Designing a minibinder against brown trout Gem-associated protein 7

The target was Gem (nuclear organelle) associated protein 7 from Salmo trutta.

Target sequence: QPTMAEQPQPHVSVLPSTETGTDSVQFREETLIAMTNKRVQFHVYERVKVEAKFGASDIDVLNFQVSELHTPIGVQKEALLRCQGVISYSFDL

Starting binder, a 66-residue minibinder: GPPKPKKVEVKLYEIDDGSLDFDEDSKAKIRKDIIKDNSDNITRIDIELFKKDGKNYAQVIFEKEV

A model of the two together, with the target as the first chain:
């Protein structure tokens, strides 16, 4: 039986977009485009949060090319973040 | 008036059942379980199920009104 990392609590009245094949592919592509040159918050490893300007990802989404990476220990002008180490990320539209 | 501000969150879930076939019934169940943890501000959602390095994952893209 599949499980998620935690058991969610219900009671959210949600009217999400439908999960059609065409809508799903377009939404994913729109998200990648919208992320370009945006400030993105990345959750990496065990609760480490970093923030950077998104530049690009490789075709297989193995790496995120970012700039002005703010970490708890400093700022890096350019960086590659391995997707394997990213648990989640978010940005404002 | 102006459109309400929106935020995108992308989350990666590891699915503990590594033997799971992603047939349509299994996909629907996994999607239903993931959606149950959503807020009522979600305007768009995409859930992609995939296998990598012998493990099963779900990548979820949420678009939410702030």
């Amino acid at each position: 039986q599949p499980t998620m990392a935690e058991q969610p609590q219900p009671h959210v009245s949600v009217l999400p977009s439908t999960e059609t094949g065409t809508d799903s592919v377009q939404f994913r592509e729109e998200t990648l485009i919208a992320m370009t040159n945006k400030r993105v918050q990345f959750h990496v490893y065990e609760r480490v949060k970093v923030e950077a300007k998104f530049g690009a990802s490789d075709i297989d989404v193995l790496n995120f090319q970012v700039s002005e990476l703010h970490t708890p220990i400093g700022v890096q002008k350019e960086a590659l973040l391995r997707c394997q180490g990213v648990i989640s990320y978010s940005f404002d539209l | 008036g102006p459109p309400k501000p929106k935020k995108v969150e992308v989350k990666l879930y590891e699915i503990d059942d590594g033997s799971l076939d992603f047939d349509e019934d299994s996909k629907a169940k996994i999607r239903k379980d993931i959606i149950k943890d959503n807020s009522d501000n979600i305007t768009r959602i995409d859930i992609e199920l995939f296998k990598k390095d012998g493990k099963n994952y779900a990548q979820v893209i949420f678009e939410k009104e702030v």

All structures here were generated by a model, and the effects on binding were predicted from them rather than measured.

The first variant changed the binder's E to P at position 9, D to T at 16, R to N at 31 and S to M at 39. The modelled interface deteriorated sharply, leaving no reliable pose. E9 had rested against target S90, between binder residues that hydrogen-bonded to the target's backbone, while the other sites made little or no contact. Proline fits strands poorly and may have disturbed this pairing.

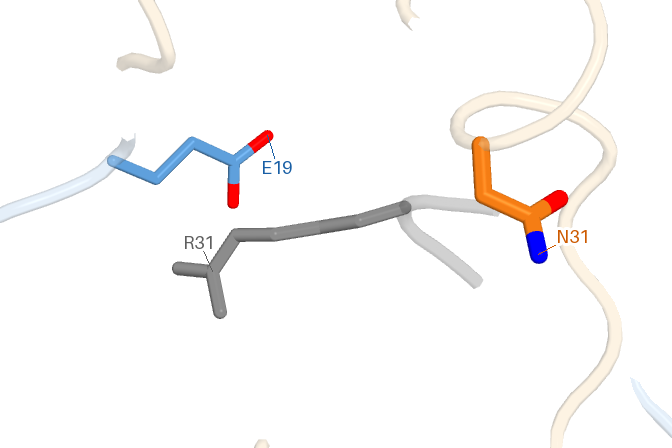
R to N at position 31 near target E19, with old side chains gray, new ones orange and target residues blue. Only one of the repeated predictions is pictured each time, with dashes for its possible hydrogen bonds; a bond that most other predictions lack is treated as absent in the text.

With E to Y at position 9 and E to W at 48, predicted affinity fell. Y9 kept the contact with target S90, but W48 only grazed target S24 and R28, where E48 had formed a salt bridge with R28. Losing that charge pair was a plausible cause, although the pose also shifted.

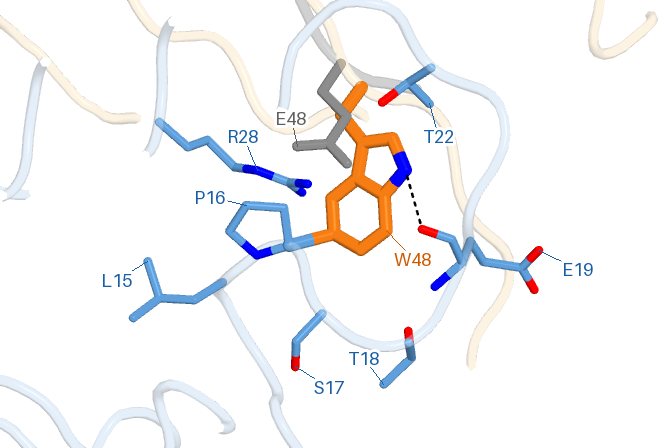
E to W at position 48, with target R28, T22 and L15 through E19.

The next variant combined K to Y at position 36, D to I at 37, D to N at 40 and I to Q at 61. Its predicted effect was strongly negative, and its placement uncertain. Of these sites, only I61 had engaged the target steadily, lying against F27, R28 and T31 on a helix. Polar glutamine may have suited that patch poorly.

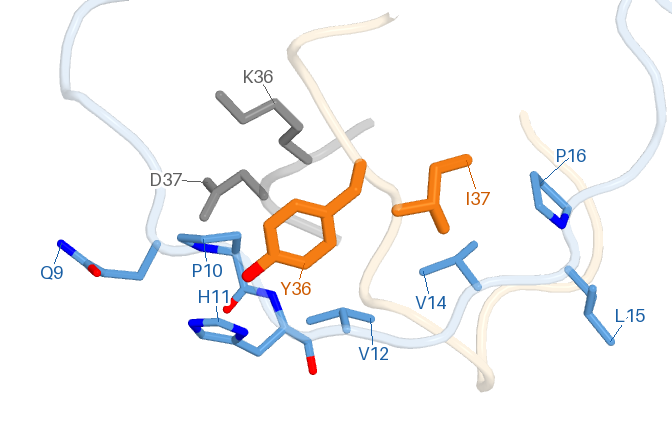
D to I at position 37 and K to Y at 36, near target Q9 through V12.

After L to Y at position 20, D to G at 40, K to Q at 52 and Q to L at 59, the modelled interaction got weaker. No dependable pose emerged. None of the original residues had held a steady target contact, so the contacts did not explain the loss.

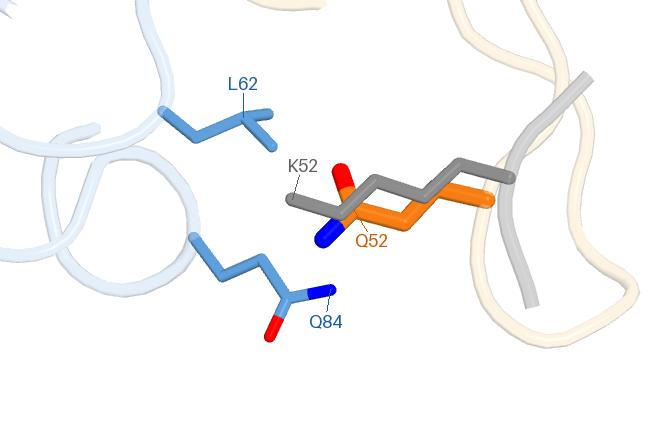
K to Q at position 52, with target L62 and Q84.

Mutating K to W at position 6 and D to V at 33 made predicted affinity fall steeply, with no trustworthy pose. K6 had both leaned on target L93 and shared backbone hydrogen bonding with it, whereas D33 merely brushed target P2. Bulky tryptophan may have unsettled this end of the paired strands.

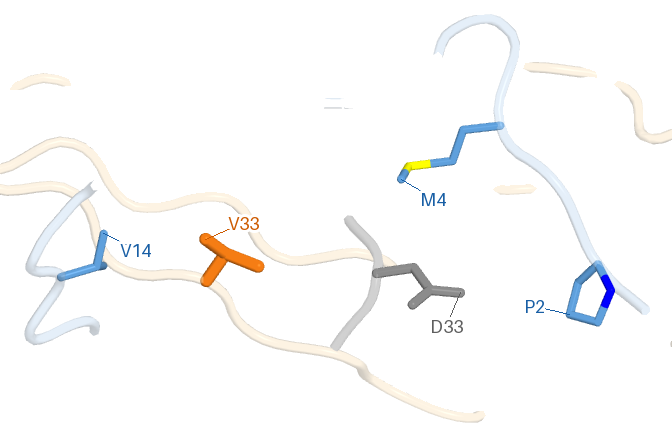
D to V at position 33, with target P2, M4 and V14.

A further variant carried K to E at position 6, I to V at 35, E to D at 48 and E to S at 63. The modelled interface deteriorated, and the pose was unresolved. K6 and E63 had both touched target L93, and E48 had paired with target R28. Shorter side chains at 48 and 63 may have fallen short of those partners.

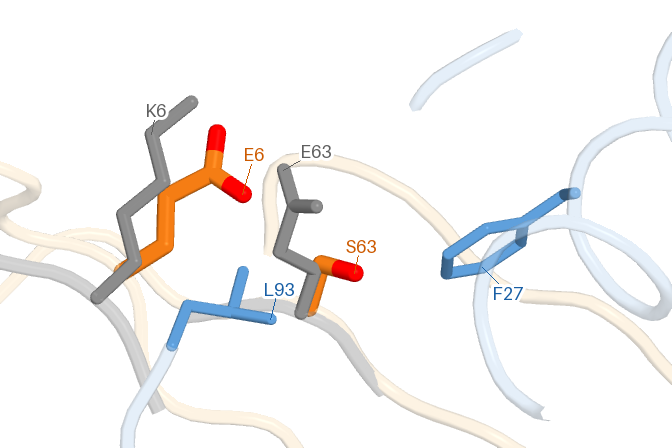
K to E at position 6 and E to S at 63, with target F27 and L93.

For K to L at position 7 with Q to L at 59, the predicted effect was strongly negative. The binder could not be placed reliably. K7 had only skimmed target S90 through L93, and Q59 had no steady partner, so the old contacts offered little explanation.

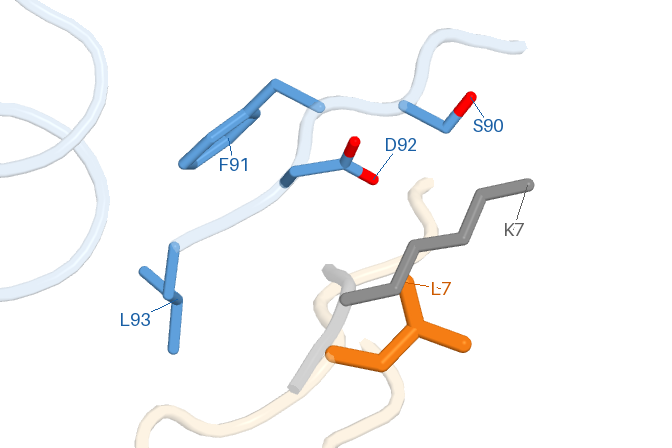
K to L at position 7, beside target S90 through L93.

The mutations V to P at position 8, L to N at 20, I to A at 47 and Q to R at 59 made the modelled interaction much weaker, with no settled pose. V8 had nestled against target F91 and L93 and paired with the backbone of F91. Proline lacks the amide hydrogen that strand pairing uses, making it the likeliest cause.

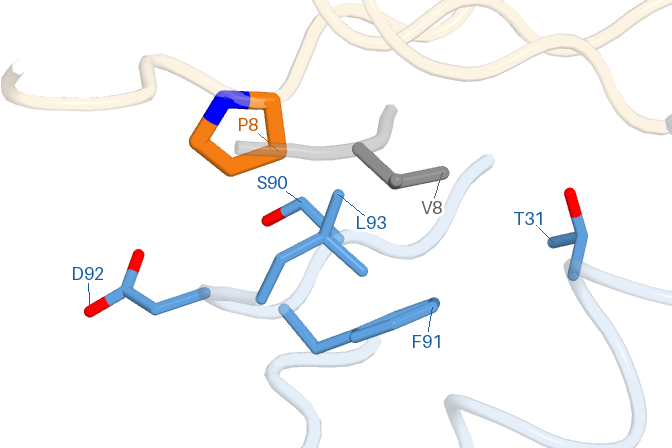
V to P at position 8, with target T31, F91 and L93.

With D to G at position 46 and K to R at 52, predicted affinity rose, and both mutations entered the baseline. D46 had hydrogen-bonded to target S24 and touched F27; G46 only grazed them, and R52 just reached target L62. The new contacts did not explain the gain, though removing the aspartate may have let the binder settle differently, since the pose shifted.

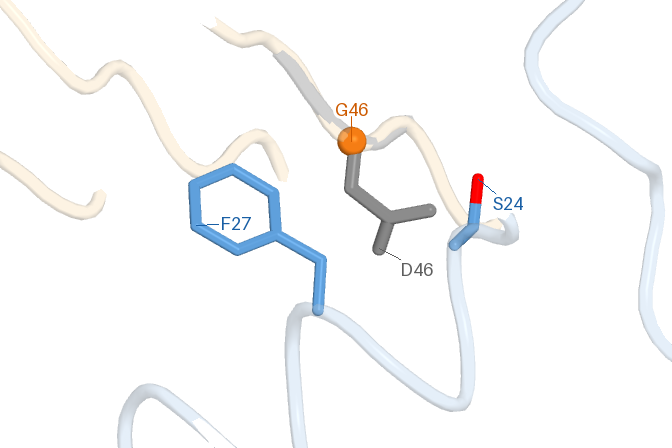
D to G at position 46, with target S24 and F27.

On this new baseline, V to I at position 10 and G to N at 46 had a negative predicted effect. I10 preserved the pairing with target Y89. N46 added hydrogen bonding to the backbone of target S24 and contact with F27 and R28, in a shifted pose. Extra contacts thus did not guarantee a gain, and position 46 may have favored having no side chain.

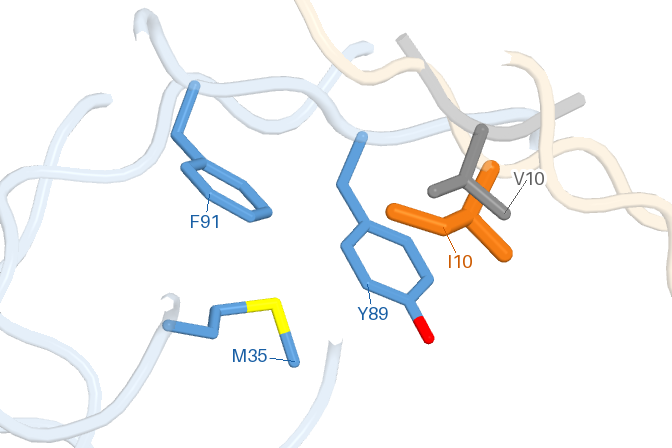
V to I at position 10, with target M35, Y89 and F91.

Changing E to W at position 9 and K to L at 51 left the modelled interface essentially unchanged, so the baseline stayed. W9 lay against target S90 as glutamate had, and L51 brushed target P8. This apparent tolerance of an aromatic at 9 suggested that the earlier loss with Y9 and W48 came from position 48.

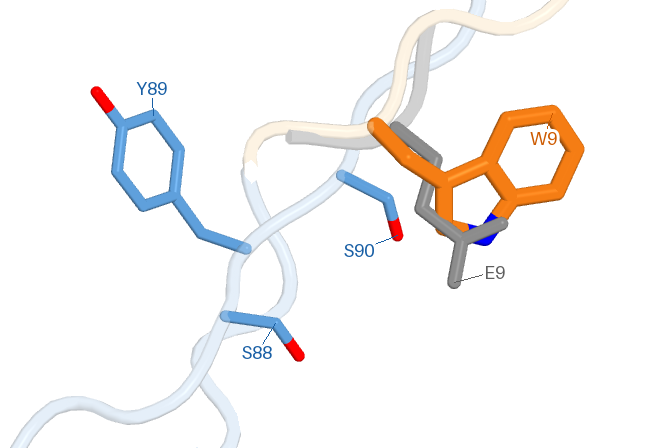
E to W at position 9, with target S88, Y89 and S90.

Another variant made K to N at position 11, R to I at 31, L to I at 49 and Q to L at 59. Predicted affinity fell. As the pose moved, N11 kept little of lysine's contact with target S88, and I31 lost arginine's contact with target L15. Both long side chains may have supplied useful reach; positions 49 and 59 remained peripheral.

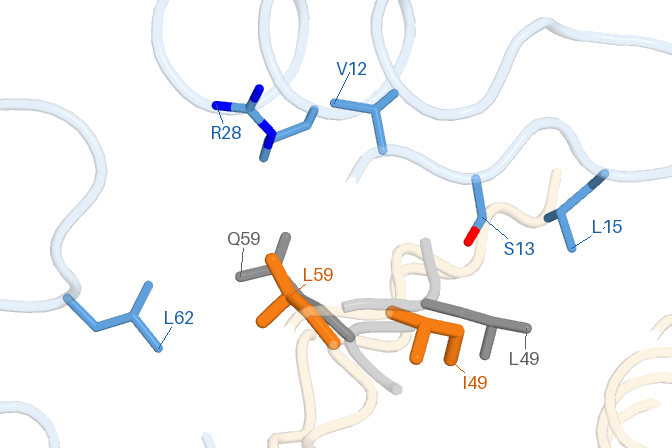
L to I at position 49 and Q to L at 59, with target L15, R28 and L62.

With V to A at position 8, E to K at 9, F to I at 50 and I to E at 61, the modelled interface deteriorated severely and no convincing pose remained. V8 had covered target F91 and L93, and I61 had covered target F27. Shrinking one and charging the other probably undermined this hydrophobic packing.

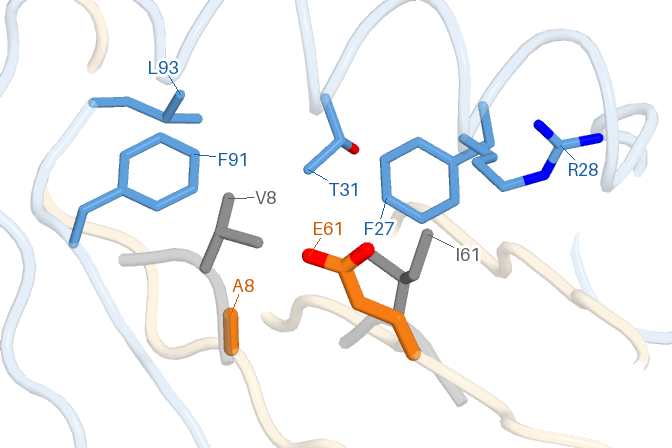
V to A at position 8 and I to E at 61, with target F27, R28, T31, F91 and L93.

Pairing R to L at position 44 with I to V at 61 made the modelled interaction far weaker, leaving the placement in doubt. R44 had lain against target F27 and formed a salt bridge with target E30. Leucine could not supply that charge, and valine offered the helix less surface than isoleucine; either could have mattered.

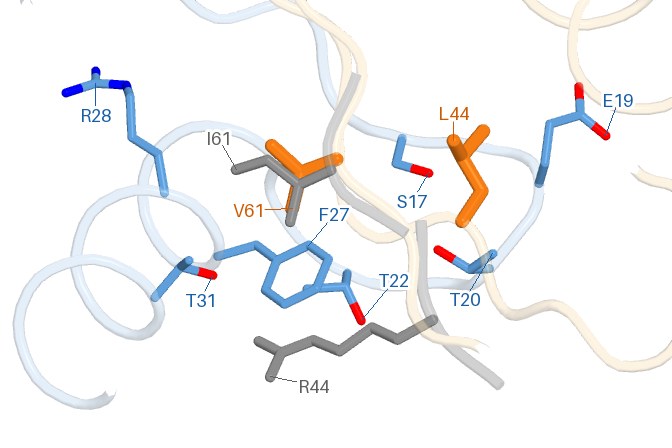
I to V at position 61 and R to L at 44, with target F27, R28 and T31.

The predicted effect of V to Y at position 10 with L to V at 49 was roughly neutral, and neither was kept. In a shifted pose, Y10 retained the pairing with target Y89 and also reached S88, while V49 lost a faint contact with target L15. The strand evidently had room for a ring here.

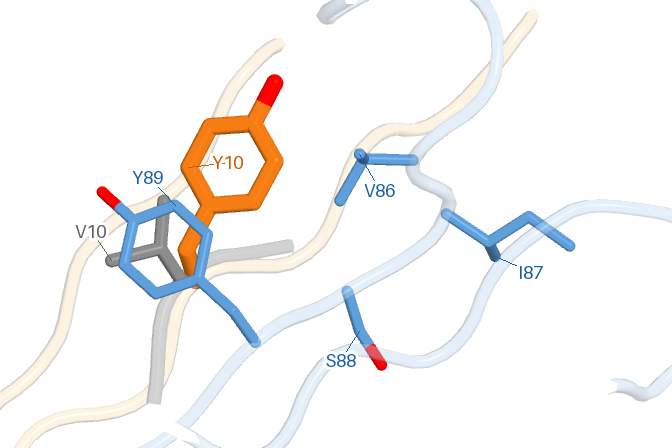
V to Y at position 10, with target V86 through Y89.

After R to E at position 31 and F to Y at 50, predicted affinity held about level, and the baseline remained. The pose adjusted, position 31 exchanged target L15 for V14, and Y50 brushed target V12. A positive charge at 31 therefore seemed dispensable.

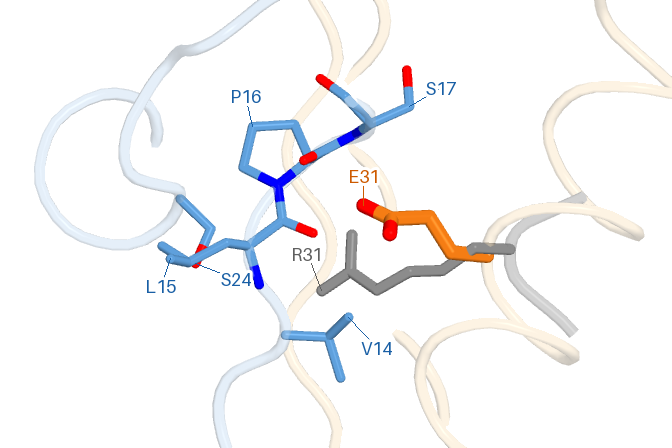
R to E at position 31, with target V14 through S17 and S24.

Combining V to Y at position 10 with L to R at 12 improved the modelled interface, and this became the baseline. Y10 again met target S88 and Y89. L12 had by now only grazed target I87, but in the shifted pose R12 paired with its backbone, rested against Q84 and hydrogen-bonded to the backbones of C83, Q84 and V86. Arginine suits the exposed carbonyls at a helix end. Since Y10 had brought no gain alongside V49, R12 was the likelier contributor.

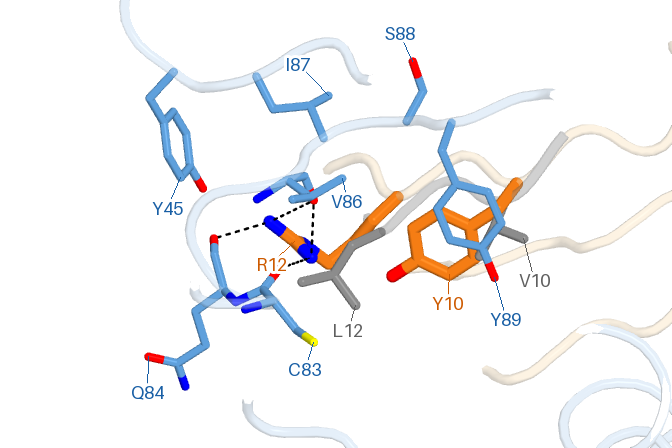
V to Y at position 10 and L to R at 12, with target C83, Q84 and V86 through Y89.

With D to S at position 25, D to G at 40, I to V at 47 and E to I at 63, the modelled interaction got stronger, and all were carried forward. The pose shifted, and V47 gained backbone hydrogen bonding to target S24, which I47 had only brushed. I63 kept the contact with target L93 and added F27, plausibly a better match for these nonpolar residues than glutamate. S25 and G40 made no steady contact, and no mutation's contribution was isolated.

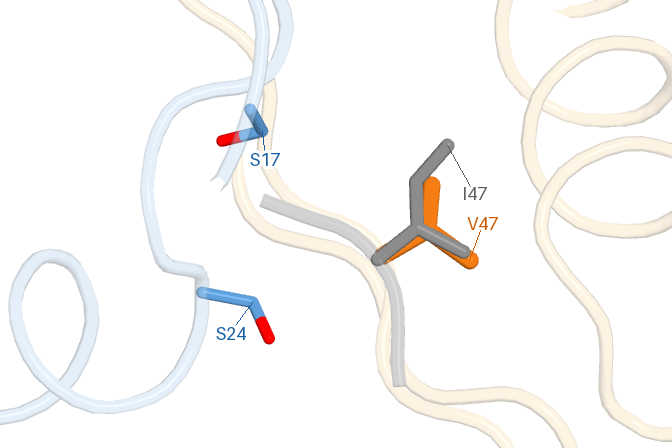
I to V at position 47, with target S17 and S24.

Mutating K to I at position 6, K to N at 7, E to K at 9 and K to Q at 11 made predicted affinity fall sharply, with no credible pose. The lysines had touched target L93, S90 and S88, respectively, while E9 made only faint contact. Losing their long side chains together may have destabilized the strand pairing.

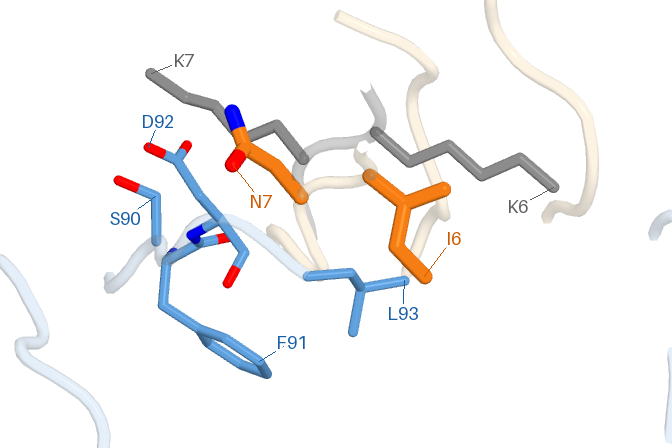
K to I at position 6 and K to N at 7, with target S90 through L93.

The best design overall carried Y10, R12, S25, G40, G46, V47, R52 and I63. Its predicted affinity was far above that of the start, and its interface was modelled with confidence.

Final binder: GPPKPKKVEYKRYEIDDGSLDFDESSKAKIRKDIIKDNSGNITRIGVELFKRDGKNYAQVIFIKEV

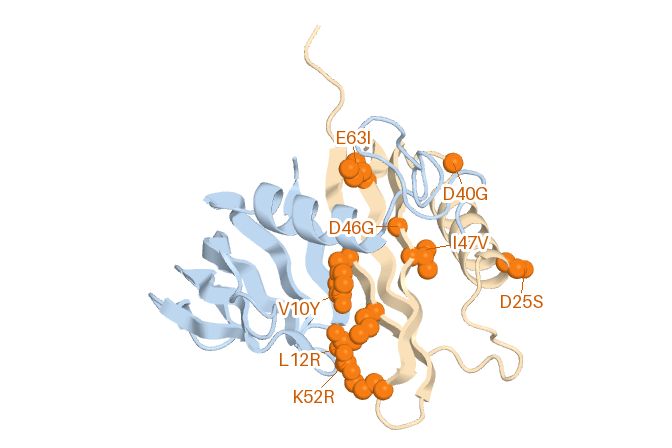
The final complex, with the target pale blue, the binder pale orange and side chains differing from the start as orange spheres.

The predictions favored a binder strand whose positions 6, 8, 10 and 12 paired with the backbones of target L93, F91, Y89 and I87. Along it, they favored lysines at 6, 7 and 11, valine at 8, valine or tyrosine at 10, and arginine at 12 to reach the backbone around target Q84. Against the target helix, they favored isoleucines at 61 and 63 to cover F27, with binder R44 opposite target E30 and binder E48 opposite target R28. Glycine at 46 and valine at 47 appeared to suit the region by target S24.

The changes to avoid, by the same predictions, were proline in the pairing strand, smaller or polar residues at 8 and 61, asparagine at 46 and loss of either salt bridge. Because mutations always came in groups, each of these preferences remained an inference.